The starting design is a 78-residue minibinder against a bacterial UPF0033 domain-containing protein.

Target sequence: MKLKTIDARGRSCPEPVLMTKKAVALNSEGIQVLVDNTTACENIKRFGSHSGYKVEVAEKGEDFVLTLKK

Starting design: SSFVDVILEDARRLGPRNVAYVVERAIEMVRRHDKRHPEENERFLRLFLRMVEEDPSPDMYPIYMRLLIDFLRRIRQQ

Every structure and outcome described here is a computational prediction, and none has been tested in the laboratory.

The binder sits on the target through its third and fourth helices. On helix 3, F44 lies against target E15, F48 covers target P14, and L47 and M51 share target L18. On helix 4, M60 rests on target F47, I63 on target R46 and H50, L67 on target V17 and N43, and F71 on target C13. The same helix supplies hydrogen bonds, from the backbone of D59 to target H50 and from D70 to target N43. It also places R66 close to another positive charge, target R46.

Each variant is compared with the baseline, the best design so far. Mutations always refer to the binder.

## Variant 1: R66D

R66D makes the modelled interaction weaker than in the starting design, which remains the baseline. Replacing the arginine beside target R46 with aspartate might seem to turn repulsion into attraction, but the variant cannot be placed reliably on the target. Aspartate is short and a poor helix former, so it may unsettle helix 4, though there are no dependable contacts to confirm this.

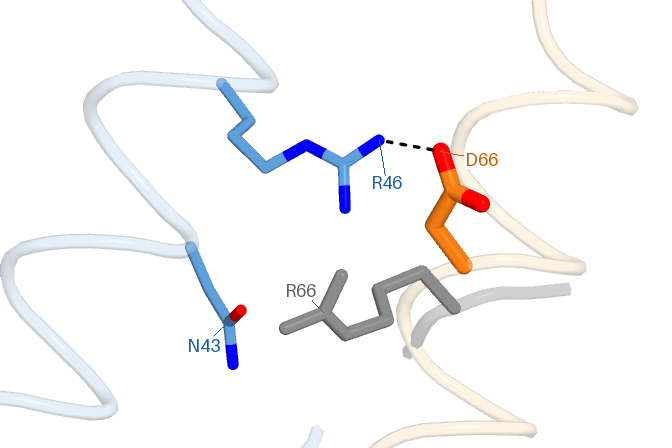
R66D beside target N43 and R46, with the old side chain in gray, the new one in orange and the target's residues in blue. Only one of the repeated predictions is pictured each time, with dashes for its possible hydrogen bonds; the discussion ignores those that don't recur across predictions.

## Variant 2: F48W

With F48W, the design is expected to be a weaker binder. The phenylalanine on helix 3 lies against target P14, whereas the tryptophan variant has no well-defined binding position. Aromatic rings often pair well with proline, but the larger indole may need more room than this site offers.

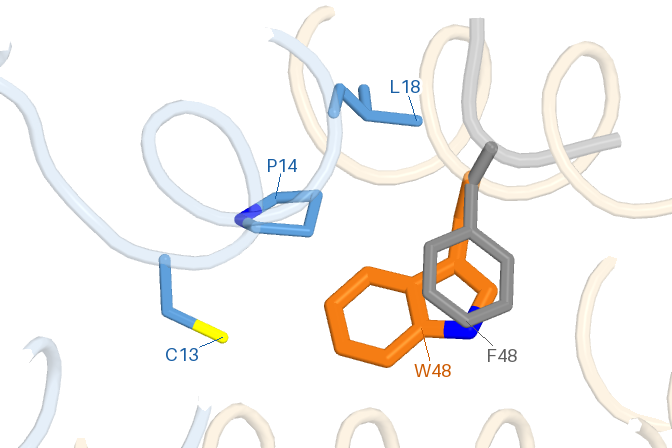
F48W with target C13, P14 and L18.

## Variant 3: D59L

D59L leaves the modelled interaction about the same and is not carried forward. The hydrogen bond from the backbone of D59 to target H50 gives way to a glancing contact between leucine and that histidine. A hydrophobic side chain seems to find little to cover at this point on helix 4.

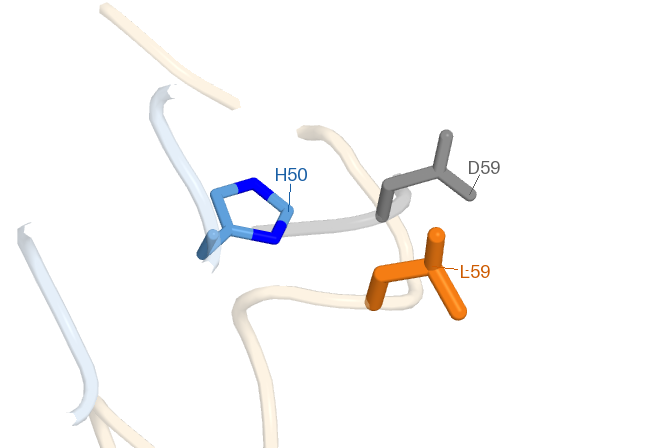
D59L next to target H50.

## Variant 4: M51Q

The M51Q variant is expected to bind about as well as the baseline, so methionine stays. Both side chains reach from helix 3 to target L18. Glutamine has a similar length and flexibility, which may let it preserve the packing despite its polar tip.

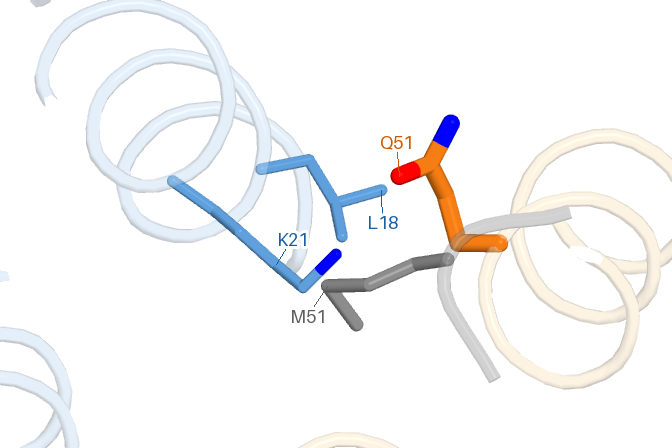
M51Q with target L18 and K21.

## Variant 5: L47H

The modelled interaction gets weaker with L47H. Leucine on helix 3 makes a nonpolar contact with target L18, and with histidine no trustworthy arrangement of the complex emerges. A flat, polar ring is probably a poor substitute where two aliphatic side chains meet.

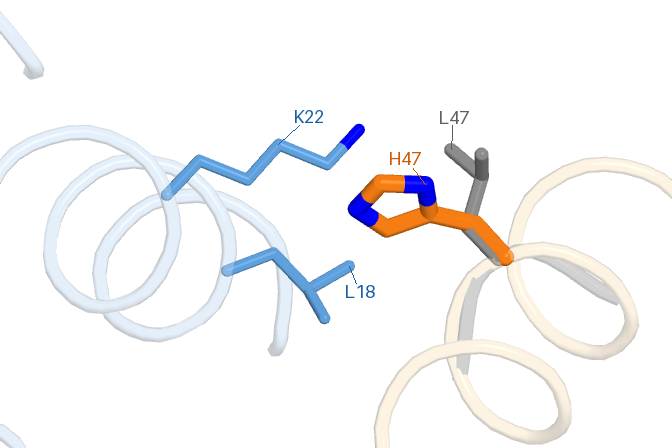
L47H laid onto the earlier design's pose, with target L18 and K22.

## Variant 6: F44R

F44R makes the modelled interaction much stronger and becomes the baseline. Where phenylalanine leans on target E15, arginine lies along target S12 and forms a hydrogen bond to it. The likely advantage is that a long hydrogen-bond donor can tie helix 3 to this target loop in a way that a phenyl ring cannot. Its positive charge may also suit the neighbourhood of target E15, although the two form no salt bridge in this variant.

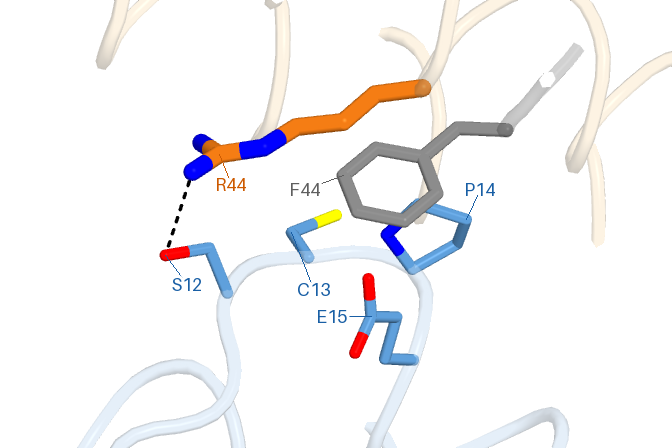
F44R with target S12, C13, P14 and E15.

## Variant 7: R74E

Adding R74E yields what is expected to be a much stronger binder, and the baseline is now F44R+R74E. The arginine on helix 4 has no persistent contact with the target, and glutamate only grazes target C13. Elsewhere, binder L47 gains packing against target L18, binder M51 against target P14 and binder M60 against target H50, while binder D55 loses its packing against target K21.

The direct contact is too slight to explain so large a change. The charge reversal may act indirectly, by altering the binder's own electrostatics or how its helices settle on the target.

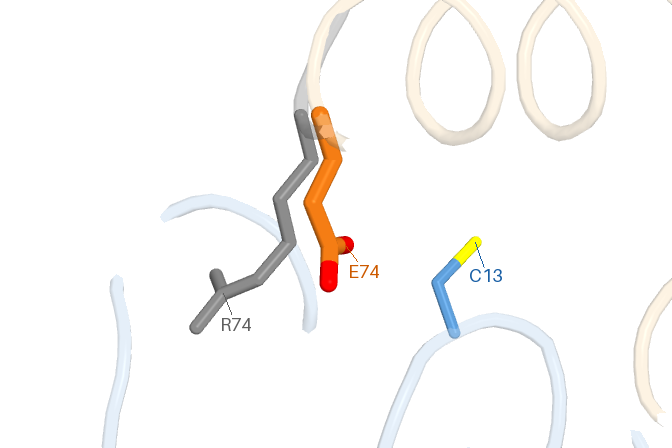
R74E near target C13.

## Variant 8: M60T

M60T greatly weakens the modelled interaction. Methionine spans target F47 and H50, while threonine only brushes the histidine. Binder M51 picks up target V17, but binder F71 loses target C13. The short, branched threonine apparently lacks the reach to cover the two rings, and it is also less suited to a helix.

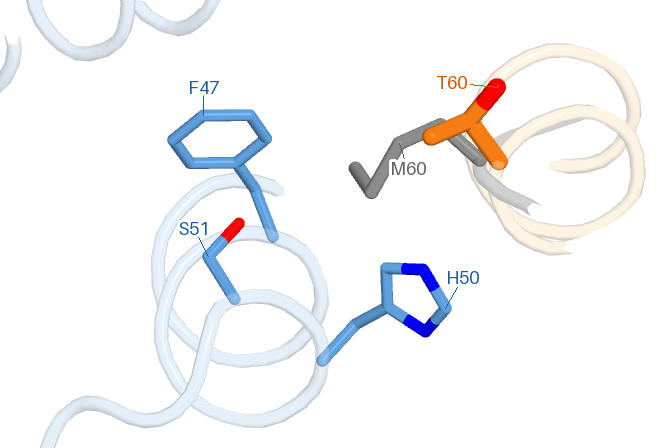
M60T with target F47, H50 and S51.

## Variant 9: D59S

The design carrying D59S is expected to be a weaker binder. Serine keeps the backbone hydrogen bond to target H50, so the contacts do not explain the loss. Removal of the charge is not a sufficient explanation either, since leucine is tolerated here, albeit on an earlier baseline.

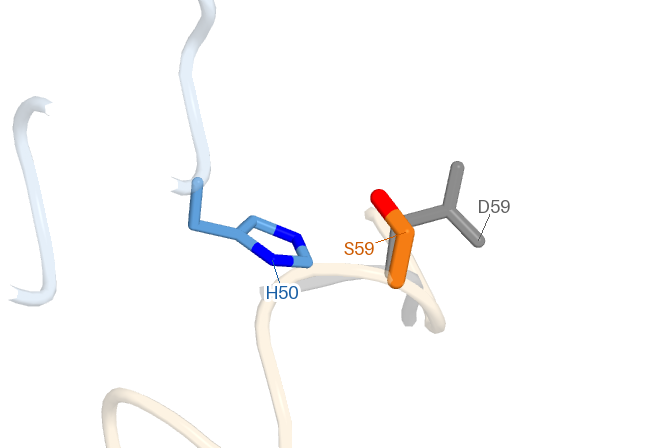
D59S beside target H50.

## Variant 10: D55Q

With D55Q, the modelled interaction gets much weaker. D55 sits in the loop between helices 3 and 4 and forms a salt bridge with target K21. Glutamine still touches the lysine but has no charge to pair with it. This suggests that the value of the position lies in electrostatic attraction, which contact alone does not replace.

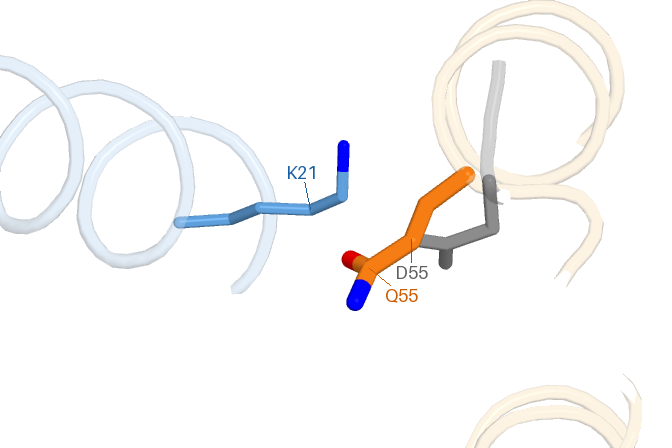
D55Q next to target K21.

## Variant 11: D70G

D70G has little effect on the strength of the modelled interaction, and the baseline keeps its aspartate. That side chain on helix 4 touches target T39, hydrogen-bonds to target N43 and forms a salt bridge with target R46. Glycine does none of this. Binder M60 also loses target H50 and binder L67 loses target C13 and P14, while binder D55 regains packing against target K21.

The contacts would suggest a loss. One possibility is that the polar interactions of aspartate only just repay the cost of removing water from it.

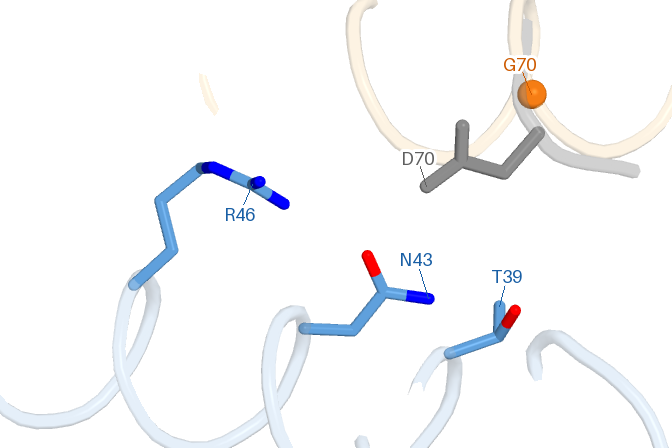
D70G with target T39, N43 and R46.

## Variant 12: L67W

A much weaker binder is expected from L67W. Leucine on helix 4 nestles among target C13, P14, V17 and N43. Tryptophan keeps the last two, reaches target F47 and hydrogen-bonds to the backbone of target N43, but gives up the two loop residues.

Other contacts go too: binder L47 with target L18, binder M51 with target P14, and binder I63 with target F47. Losses on both helices suggest that the bulky ring props the surfaces apart.

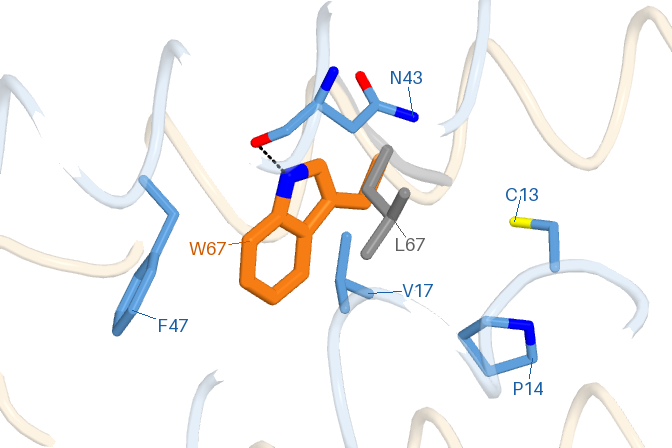
L67W among target C13, P14, V17, N43 and F47.

## Variant 13: M60L

M60L weakens the modelled interaction. Like methionine, leucine contacts target F47 and H50, and binder D55 gains packing against target K21, so no lost contact accounts for the result. Taken with M60T, it suggests that a long, flexible side chain fits these rings better than a branched one, perhaps helped by contact between sulfur and an aromatic face.

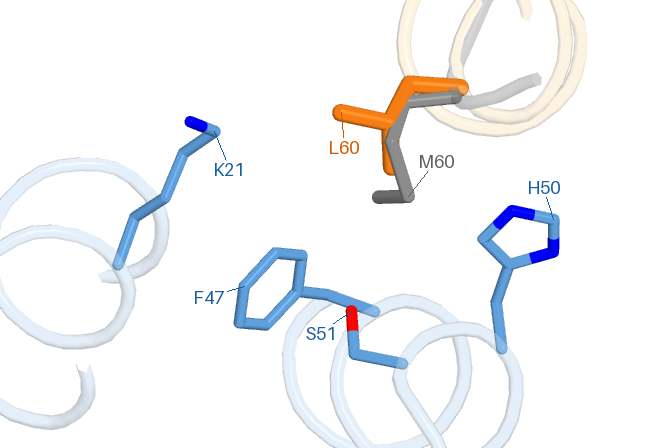
M60L with target K21, F47, H50 and S51.

## Variant 14: R44E

The R44E variant is expected to be a much weaker binder. In the baseline, arginine lies on target S12 and donates a hydrogen bond to the backbone of target C13. With glutamate, the binder's placement becomes uncertain. Glutamate cannot donate that bond and may be repelled by target E15, an interpretation that also fits the advantage of arginine over phenylalanine.

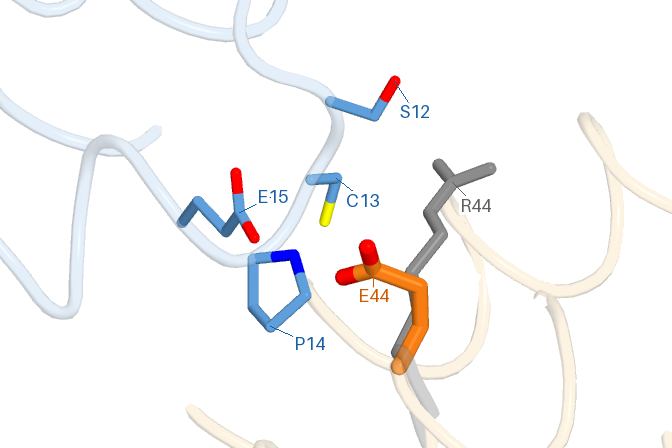
R44E with target S12, C13, P14 and E15.

## Variant 15: F48L

The modelled interaction gets stronger with F48L, making F44R+R74E+F48L the baseline. Leucine keeps the contact with target P14. Binder D55 gains packing against target K21, while binder F71 eases away from target C13. Since tryptophan does worse than phenylalanine here and leucine does better, a compact nonpolar side chain probably lets helix 3 sit more comfortably over the proline.

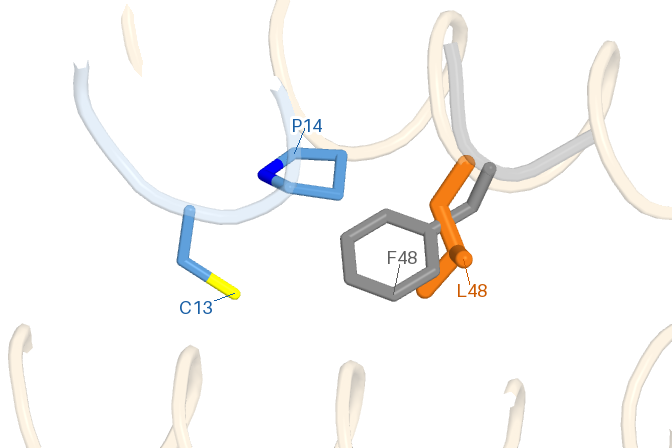
F48L beside target C13 and P14.

## Variant 16: F71R

F71R leaves the expected binding essentially unchanged and is not kept. Phenylalanine on helix 4 now only skims target C13, whereas arginine rests against it and hydrogen-bonds to its backbone. Meanwhile, binder R44 loses its own bond to that backbone and forms a salt bridge with target E15. One arginine appears to take over the role of the other, which may explain the lack of a net gain.

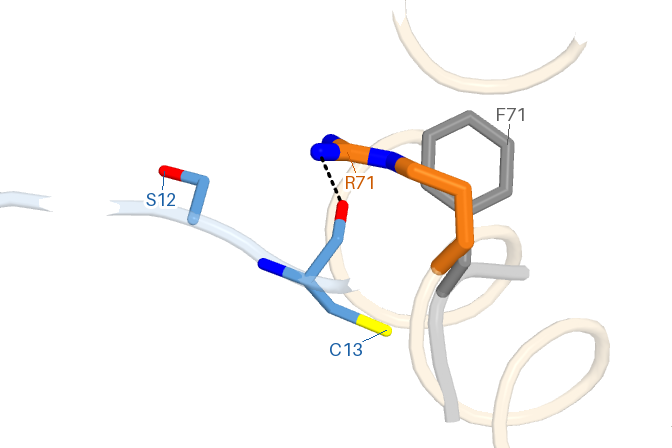
F71R near target S12 and C13.

## Variant 17: D70L

With D70L, the modelled interaction becomes much weaker. Aspartate engages target T39, N43 and R46, while the leucine variant finds no reliable seat on the target. Because glycine is tolerated on the preceding baseline, losing the aspartate's contacts is unlikely to be the whole cause. More plausibly, leucine crowds a polar patch and screens it from water without offering any hydrogen bonds.

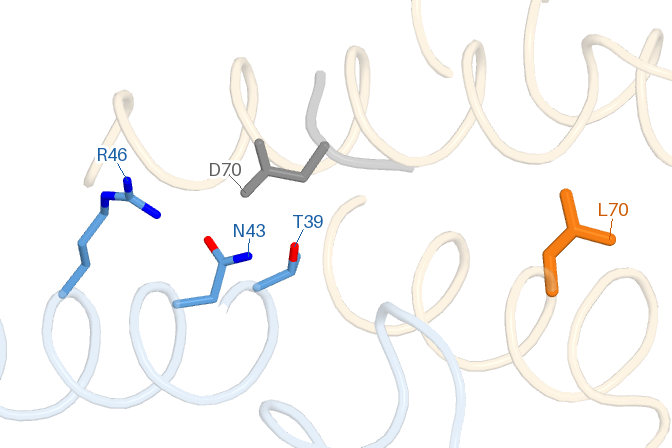
D70L laid onto the earlier design's pose, with target T39, N43 and R46.

## Variant 18: L67M

L67M is expected to give a weaker binder. Methionine retains the contacts with target P14, V17 and N43 but loses target C13. Along with the larger penalty for tryptophan, this suggests that the site selects for shape as well as hydrophobicity, and that the forked end of leucine fits it better.

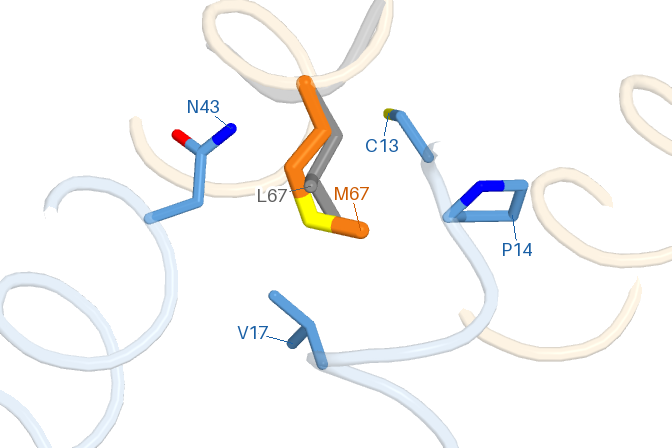
L67M among target C13, P14, V17 and N43.

## Variant 19: R66Q

The modelled interaction holds about steady with R66Q, so the baseline stands. Glutamine still lies against target R46 and removes the pairing of like charges. That repulsion therefore seems to cost little. Considered with R66D, the result suggests that a long side chain suited to a helix matters more here than charge.

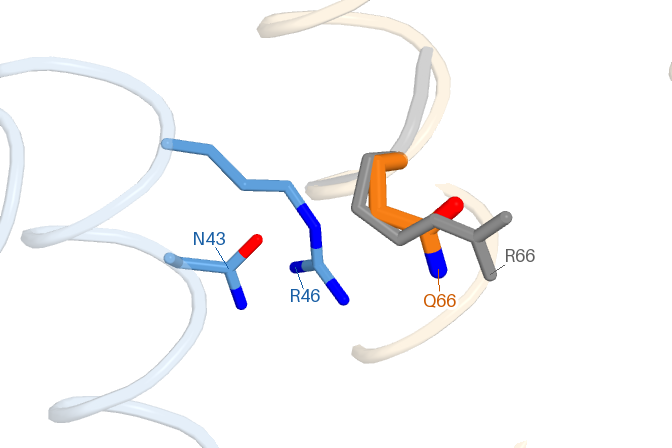
R66Q with target N43 and R46.

## The resulting design

The best design in the series is F44R+R74E+F48L. It is expected to be a much stronger binder than the starting design, and its interface is predicted with confidence.

Final sequence: SSFVDVILEDARRLGPRNVAYVVERAIEMVRRHDKRHPEENERRLRLLLRMVEEDPSPDMYPIYMRLLIDFLREIRQQ

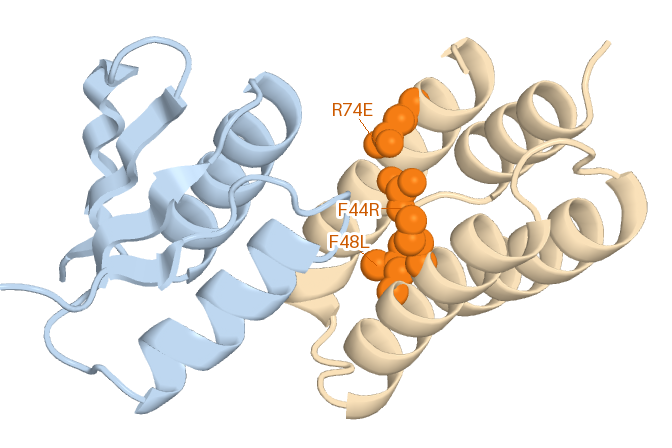
The whole final complex, with the target in pale blue, the binder in pale orange and the side chains of F44R+R74E+F48L as orange spheres.

## What the target wants

The predictions favor a closely fitted nonpolar core over target P14, V17, L18 and F47. Among the residues tried, leucine does best at binder positions 47, 48 and 67, and methionine at 60, facing target F47. Binder M51 and I63 complete this surface; the first tolerates glutamine and the second is untested.

Around the core, the predictions favor arginine at binder position 44, to hydrogen-bond with the target loop at S12 and C13, and aspartate at binder position 55, to pair with target K21. Glutamate is strongly preferred to arginine at binder position 74 despite making little direct contact. Binder R43 forms a salt bridge with target E15 in the final design, but no variant tests its worth. Binder positions 59, 66, 70 and 71 each accept a substitution with little predicted change, so a contact at these sites is not in itself evidence of a contribution.

On the binder, the predictions argue against tryptophan at 48 or 67, methionine at 67, histidine at 47, and shorter, branched side chains at 60. They also disfavor glutamate at 44, loss of the charge at 55, serine at 59, aspartate at 66, and a bulky nonpolar residue at 70, where the target's surface is polar.